# Tuning a minibinder against ribosomal protein eL33

The target was large ribosomal subunit protein eL33 from Tetrahymena thermophila.

Target sequence: MAKTSTSPVAPTRLWVKAAFTGFRRSKHTQNSNQALLKLQNVNTKEDVAFYQGKRVVYIYKGQKKNGSNYRTIWGRIGKAHGNNGVAVARFAHNLPPQAIGSVLRVMLYPNRA

Starting binder sequence: SEYEAYMRAFKEMLAEFELKDSISIVKAMIKGLEEEGEDEEARLMKEVLKELLKILEEEAKNQ

Here is the predicted structure of the unmutated complex.
Amino acid sequence: MAKTSTSPVAPTRLWVKAAFTGFRRSKHTQNSNQALLKLQNVNTKEDVAFYQGKRVVYIYKGQKKNGSNYRTIWGRIGKAHGNNGVAVARFAHNLPPQAIGSVLRVMLYPNRA
Amino acid sequence: SEYEAYMRAFKEMLAEFELKDSISIVKAMIKGLEEEGEDEEARLMKEVLKELLKILEEEAKNQ
């Protein structure tokens, strides 16, 4: 099913899952705080552009305090990395390296035109 | 609307997490959003939290 570029069509999905595949590395600068995210069901550079500026959250379980103790690190989707539906994202705090391979959630709302 | 979109995300989260875990996650999301100064998103997530707490109370009464 092909959707033409605009977002006012009824929302079909509230979250898009993304896999954290690793940190972006520069030739000679310290850009390890930029994360590479493979957006699920996003396969082209053009499709990544829709997600630019959207918030992304990493949800993980921290120390137990009283039962359940989840924590979050918020970030934002930036530009496409390559042509395969991978985006660069920056987070409020660096993601731990052990989060590589984890699934993150990209918030589709609020909508950012 | 943005509220309806957030409530749908809440339903998807419940499918992946138990209710108590969902409450913990939403509380953590709100804290992070407020720390980043994202007041509008934090307000929407507080509405999600309110609904989760309402569901918890209803389950406790009806079970």

Every structure and every effect on binding described here came from computation, not experiment.

## Helix 2 and its neighbors along the target's strands

The first variant, D21S/L33A, was predicted to bind more weakly than the start, which remained the working design. In helix 2, S21 kept the aspartate's hydrogen bond to target S68 and its packing against target Y70. A33, however, hardly reached target R55 and W74, where leucine had packed. That lost packing seemed the likelier cost, although neither mutation was tested alone.

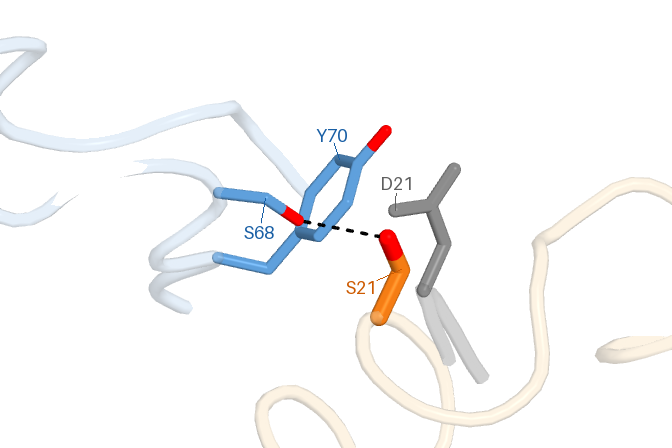
D21S beside target S68 and Y70, with the old side chain in gray, the new one in orange and target residues in blue. Only one of the repeated predictions is pictured each time, with dashes for its possible hydrogen bonds; a bond that most other predictions lack is treated as absent in the text.

A9L/S24L/A28W was computed to be strongly unfavorable. All three mutations enlarged small interface residues: A9 in helix 1 had rested on target L14, while in helix 2, S24 had lain against target S68 and Y70, and A28 against target R71. The variant could not be placed reliably, so crowding was only a guess.

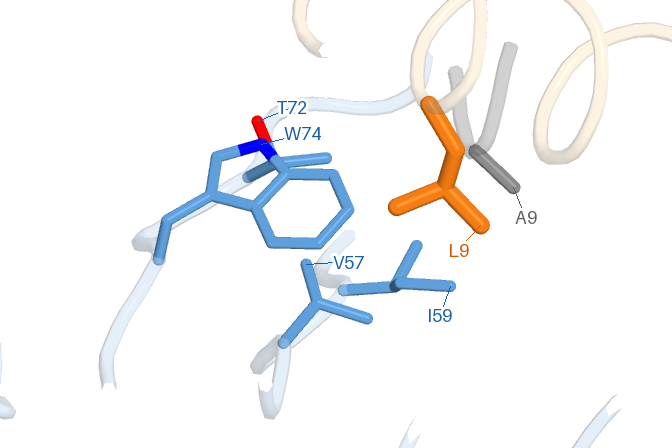
A9L with target V57, I59, T72 and W74, the old binder superimposed on the new pose.

With D21L/A28Y, predicted affinity decreased sharply. Leucine could not supply the side-chain hydrogen bond from D21 to target S68, and tyrosine added bulk beside target R71 and T72. No dependable binding mode emerged to show which mattered.

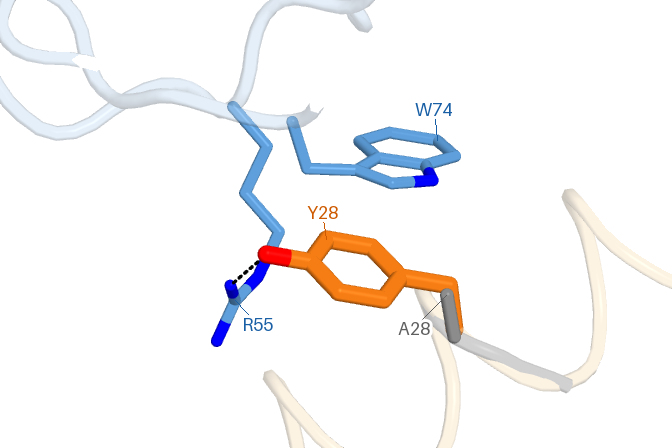
A28Y with target R55 and W74, the old binder superimposed on the new pose.

G32Y left predicted affinity about unchanged and was not kept. In helix 2, the tyrosine packed against target W74, which glycine had only grazed, but binder Y6 lost its packing with target P110, as did binder A28 with target R71. Gains and losses may have cancelled.

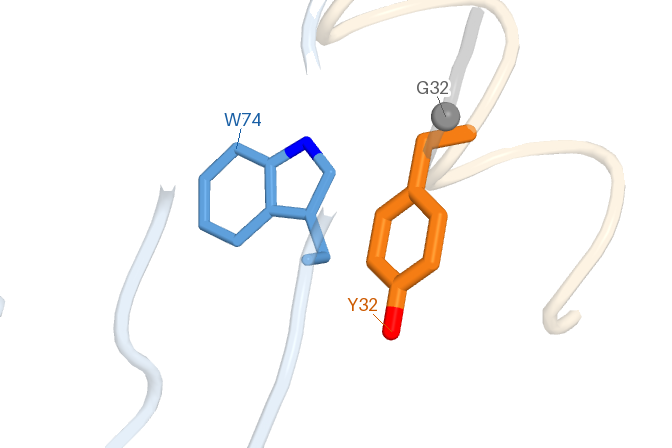
G32Y beside target W74.

Y6I/A9W/A28W was computed to be roughly neutral, leaving the start as the working design. W9 reached beyond target L14 to W15, V57, R105 and M107, and W28 lay against target R71 and T72. In helix 1, I6 still touched target Y109 but lost tyrosine's hydrogen bond to that residue's backbone and its packing with target P110. Positions 9 and 28 could evidently accept large rings in this combination, so size there could not by itself explain the earlier losses.

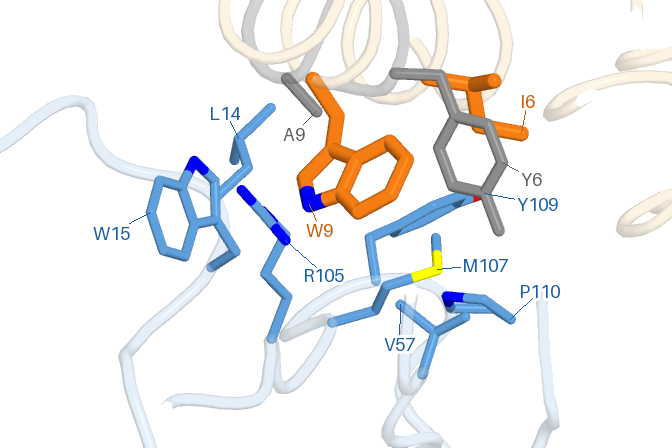
A9W and Y6I with target L14, W15, V57, R105, M107, Y109 and P110.

S24W was predicted to bind far more weakly. Serine had fitted against target S68 and Y70 while hydrogen bonding to the Y70 backbone, and with tryptophan the binder's placement became uncertain. Together with the earlier variant containing S24L, this suggested a need for a small polar residue here.

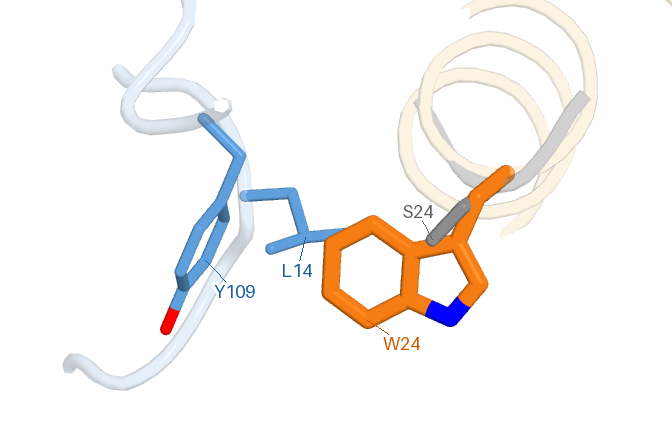
S24W with target L14 and Y109, the old binder superimposed on the new pose.

For R8M/F17M/G32M, predicted affinity decreased steeply. The mutations replaced R8, which had leaned on target L14 from helix 1, removed the loop's aromatic ring from target Y70 and R105, and added a side chain near target W74. The resulting complex was too uncertain to reveal a cause.

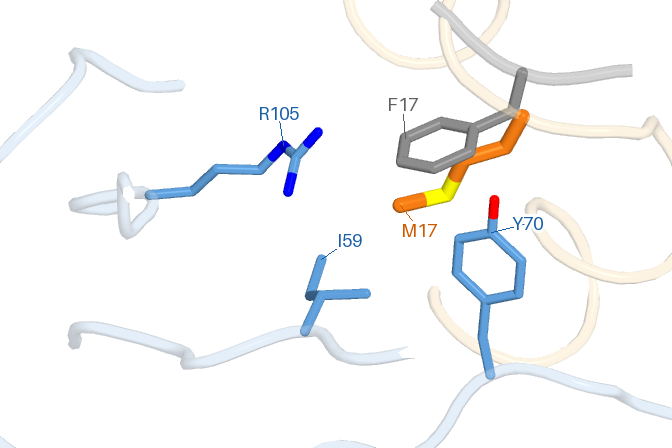
F17M with target I59, Y70 and R105.

E12L/M29V/G32M was computed to be highly unfavorable, again without a trustworthy structure. E12 in helix 1 had only brushed target L14 and W15, whereas M29 in helix 2 had packed against target W15 and W74. Valine, shorter and less suited to a helix, may have filled that space poorly, but G32M, shared with the previous variant, was also a suspect.

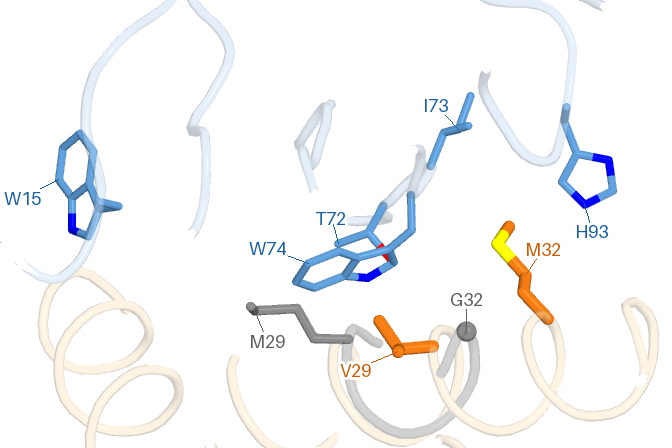
M29V and G32M with target W15, T72, I73, W74 and H93.

## Helix 1 and the polar contacts around it

Y6R/G32D was predicted to bind more tightly and became the working design. R6 stayed against target Y109, giving up tyrosine's backbone hydrogen bond and its contact with target P110. D32 packed against target W74 and hydrogen bonded to target T72, whose hydroxyl is a natural partner for a carboxylate. Elsewhere, binder F10 gained packing with target W74 and Y109, and binder M13 with target I59. This variant alone could not divide the credit.

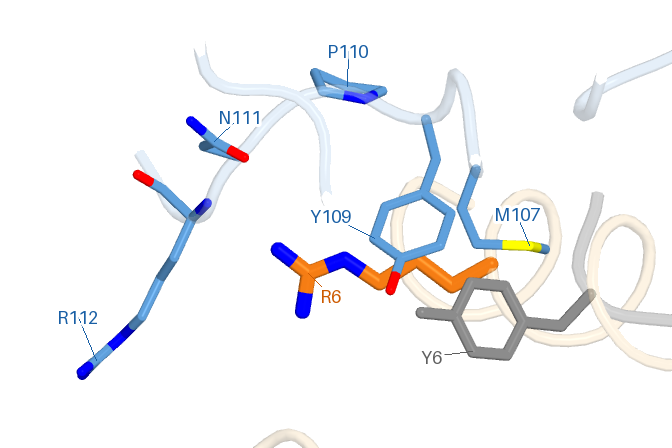
Y6R with target M107, Y109, P110, N111 and R112.

With K11A/E12D/A42T, predicted affinity increased greatly, and all three mutations were carried forward. Where glutamate had made only glancing contact, the shorter D12 settled against target L14 and W15 and hydrogen bonded to the latter. In helix 3, T42 added a hydrogen bond to target R55, which alanine's side chain could not offer. Position 11 had no lasting contact before or after, so the new polar interactions were the more plausible explanation, though none was isolated.

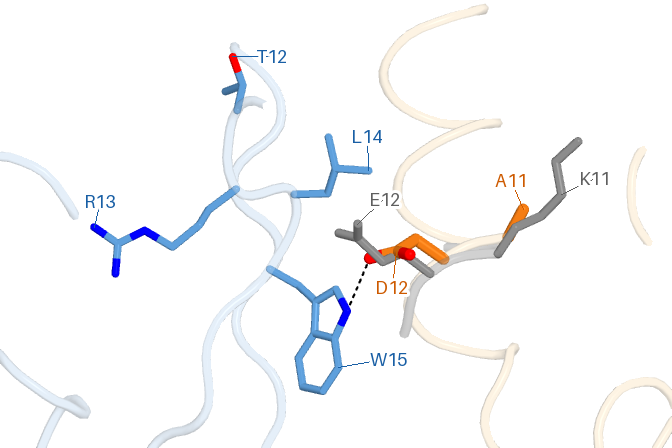
E12D and K11A with target T12, R13, L14 and W15.

The reversion R6Y was computed to be unfavorable, so arginine stayed. Tyrosine lay against target P110 instead of Y109, while binder F10 lost target Y109 and binder M13 lost target I59. This single mutation showed that arginine was preferred in this background, perhaps because it let the rest of helix 1 seat better.

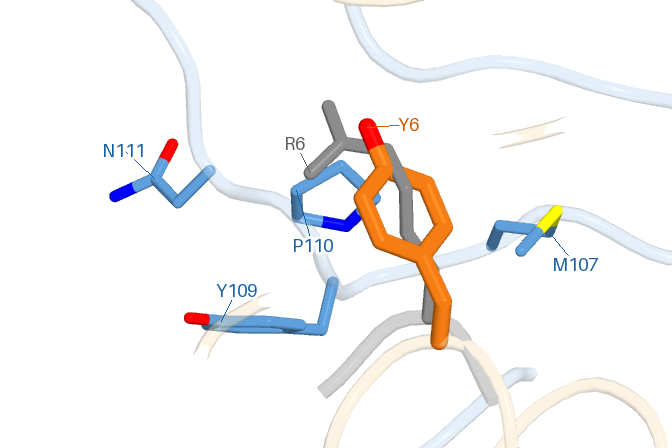
R6Y with target M107, Y109, P110 and N111.

Y3F/R6W/E38P was predicted to bind more weakly and was set aside. Neither position 3 in helix 1 nor loop position 38 held a steady contact before or after. W6 covered target P110 as well as Y109, yet binder F10 again lost target Y109, and binder D12 lost its hydrogen bond to target W15. This fitted a preference for arginine over aromatics at position 6, without excluding indirect effects of the other mutations.

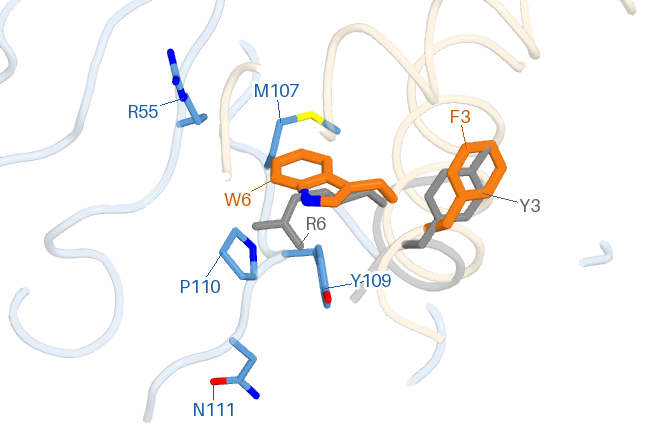
R6W and Y3F with target R55, M107, Y109, P110 and N111.

## The connecting loops and the interface edges

A5L/F17W/K61A was computed to be favorable and became the working design. Near the start of helix 1, L5 packed against target R13, L14 and Y109, where alanine had scarcely engaged. In the loop, W17 kept phenylalanine's contact with target R105 but exchanged target Y70 for W15. Position 61 in helix 3 stayed out of the interface. Added hydrophobic surface may have helped, but the binder also shifted, pulling its F10 off target W74 and M107, so no single contact explained the gain.

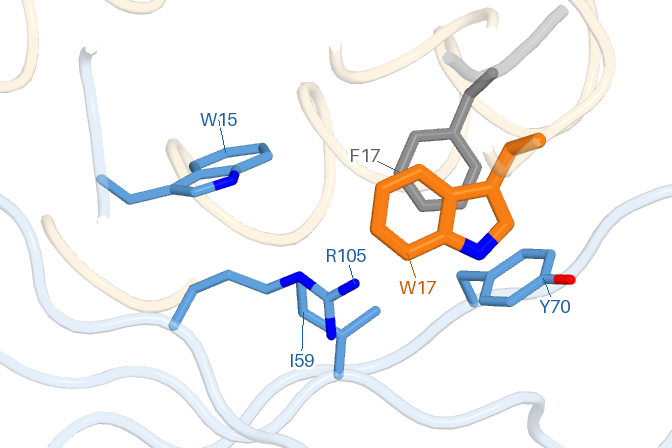
F17W with target W15, I59, Y70 and R105.

For E2A/D32G/K50R, predicted affinity probably decreased, and the variant was not kept. Glycine lost the aspartate's hydrogen bonds to the side chain and backbone of target T72. Binder E2 had only skimmed target Y109, and position 50 in helix 3 made no persistent contact with either side chain. That pointed tentatively to the value of D32.

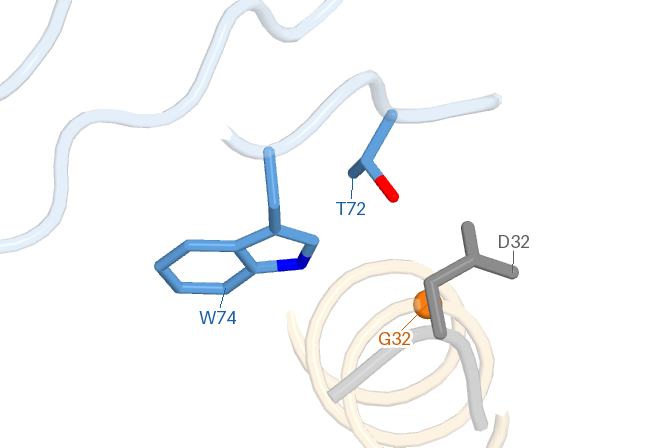
D32G beside target T72 and W74.

E18P was predicted to bind slightly more tightly and was adopted. Neither residue at this loop position engaged the target, so direct contacts did not explain the result. Proline may have restricted the loop and adjusted how the helices sat. The binder did shift: R6 regained target Y109 and hydrogen bonded to the backbone of target P110, F10 returned to target W74, and L5 left target R13 and Y109.

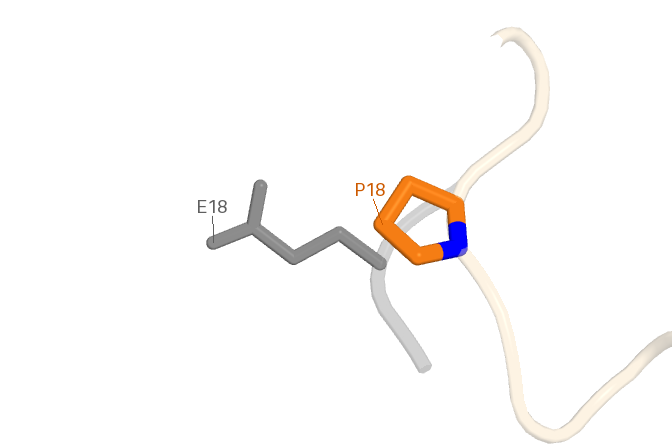
E18P, with no target residue near enough to be drawn.

E16H/E36K/T42G was computed to be strongly unfavorable and was discarded. In helix 1, H16 lost glutamate's salt bridge to target R105 and its packing with target W15. In the second loop, K36 lay against target A92 and H93, where glutamate had paired with target R55. G42 gave up threonine's hydrogen bond to that same arginine. Each mutation removed a partner for a positively charged target residue, a likely reason for the loss, though their shares were unresolved.

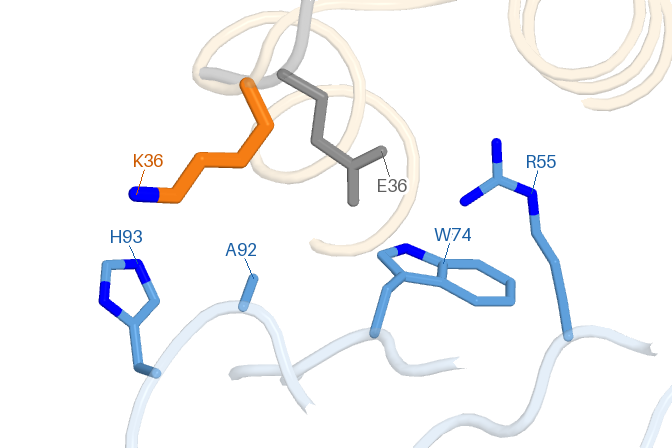
E36K with target R55, W74, A92 and H93.

## The interface as a whole

The best design was the one reached with E18P. It carried A5L/Y6R/K11A/E12D/F17W/E18P/G32D/A42T/K61A and was predicted to bind far more tightly than the start, in a confidently modelled complex.

Final binder sequence: SEYELRMRAFADMLAEWPLKDSISIVKAMIKDLEEEGEDEETRLMKEVLKELLKILEEEAANQ

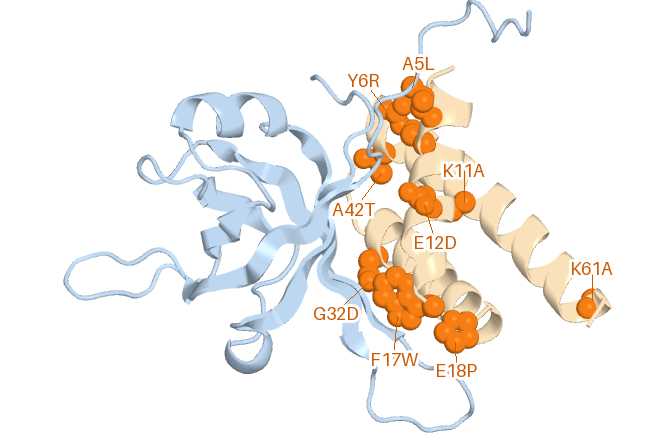
The whole final complex, with the target in pale blue, the binder in pale orange and side chains that differ from the start as orange spheres.

The predictions favored a hydrophobic center laid across the target's strands. Binder F10, M13, W17, I25, M29, L33 and M45 together covered target W15, I59, Y70, W74 and M107, although most of these binder positions were never varied alone or at all. Around that center they favored acidic or hydroxyl-bearing partners for the target's arginines: binder E16 for target R105, and binder E36, E41 and T42 for target R55. Aspartates at binder positions 12 and 32, beside target W15 and T72 respectively, belonged to favorable combinations. Single mutations supported arginine over tyrosine at position 6, serine over tryptophan at 24 and, slightly, proline over glutamate at 18.

The predictions argued against bulk at position 24 and against stripping away the partners of target R55 and R105. Less directly, they also discouraged shortening binder M29 or L33. Large aromatics at positions 9, 28 and 32 could add contacts, but no variant carrying them increased predicted affinity.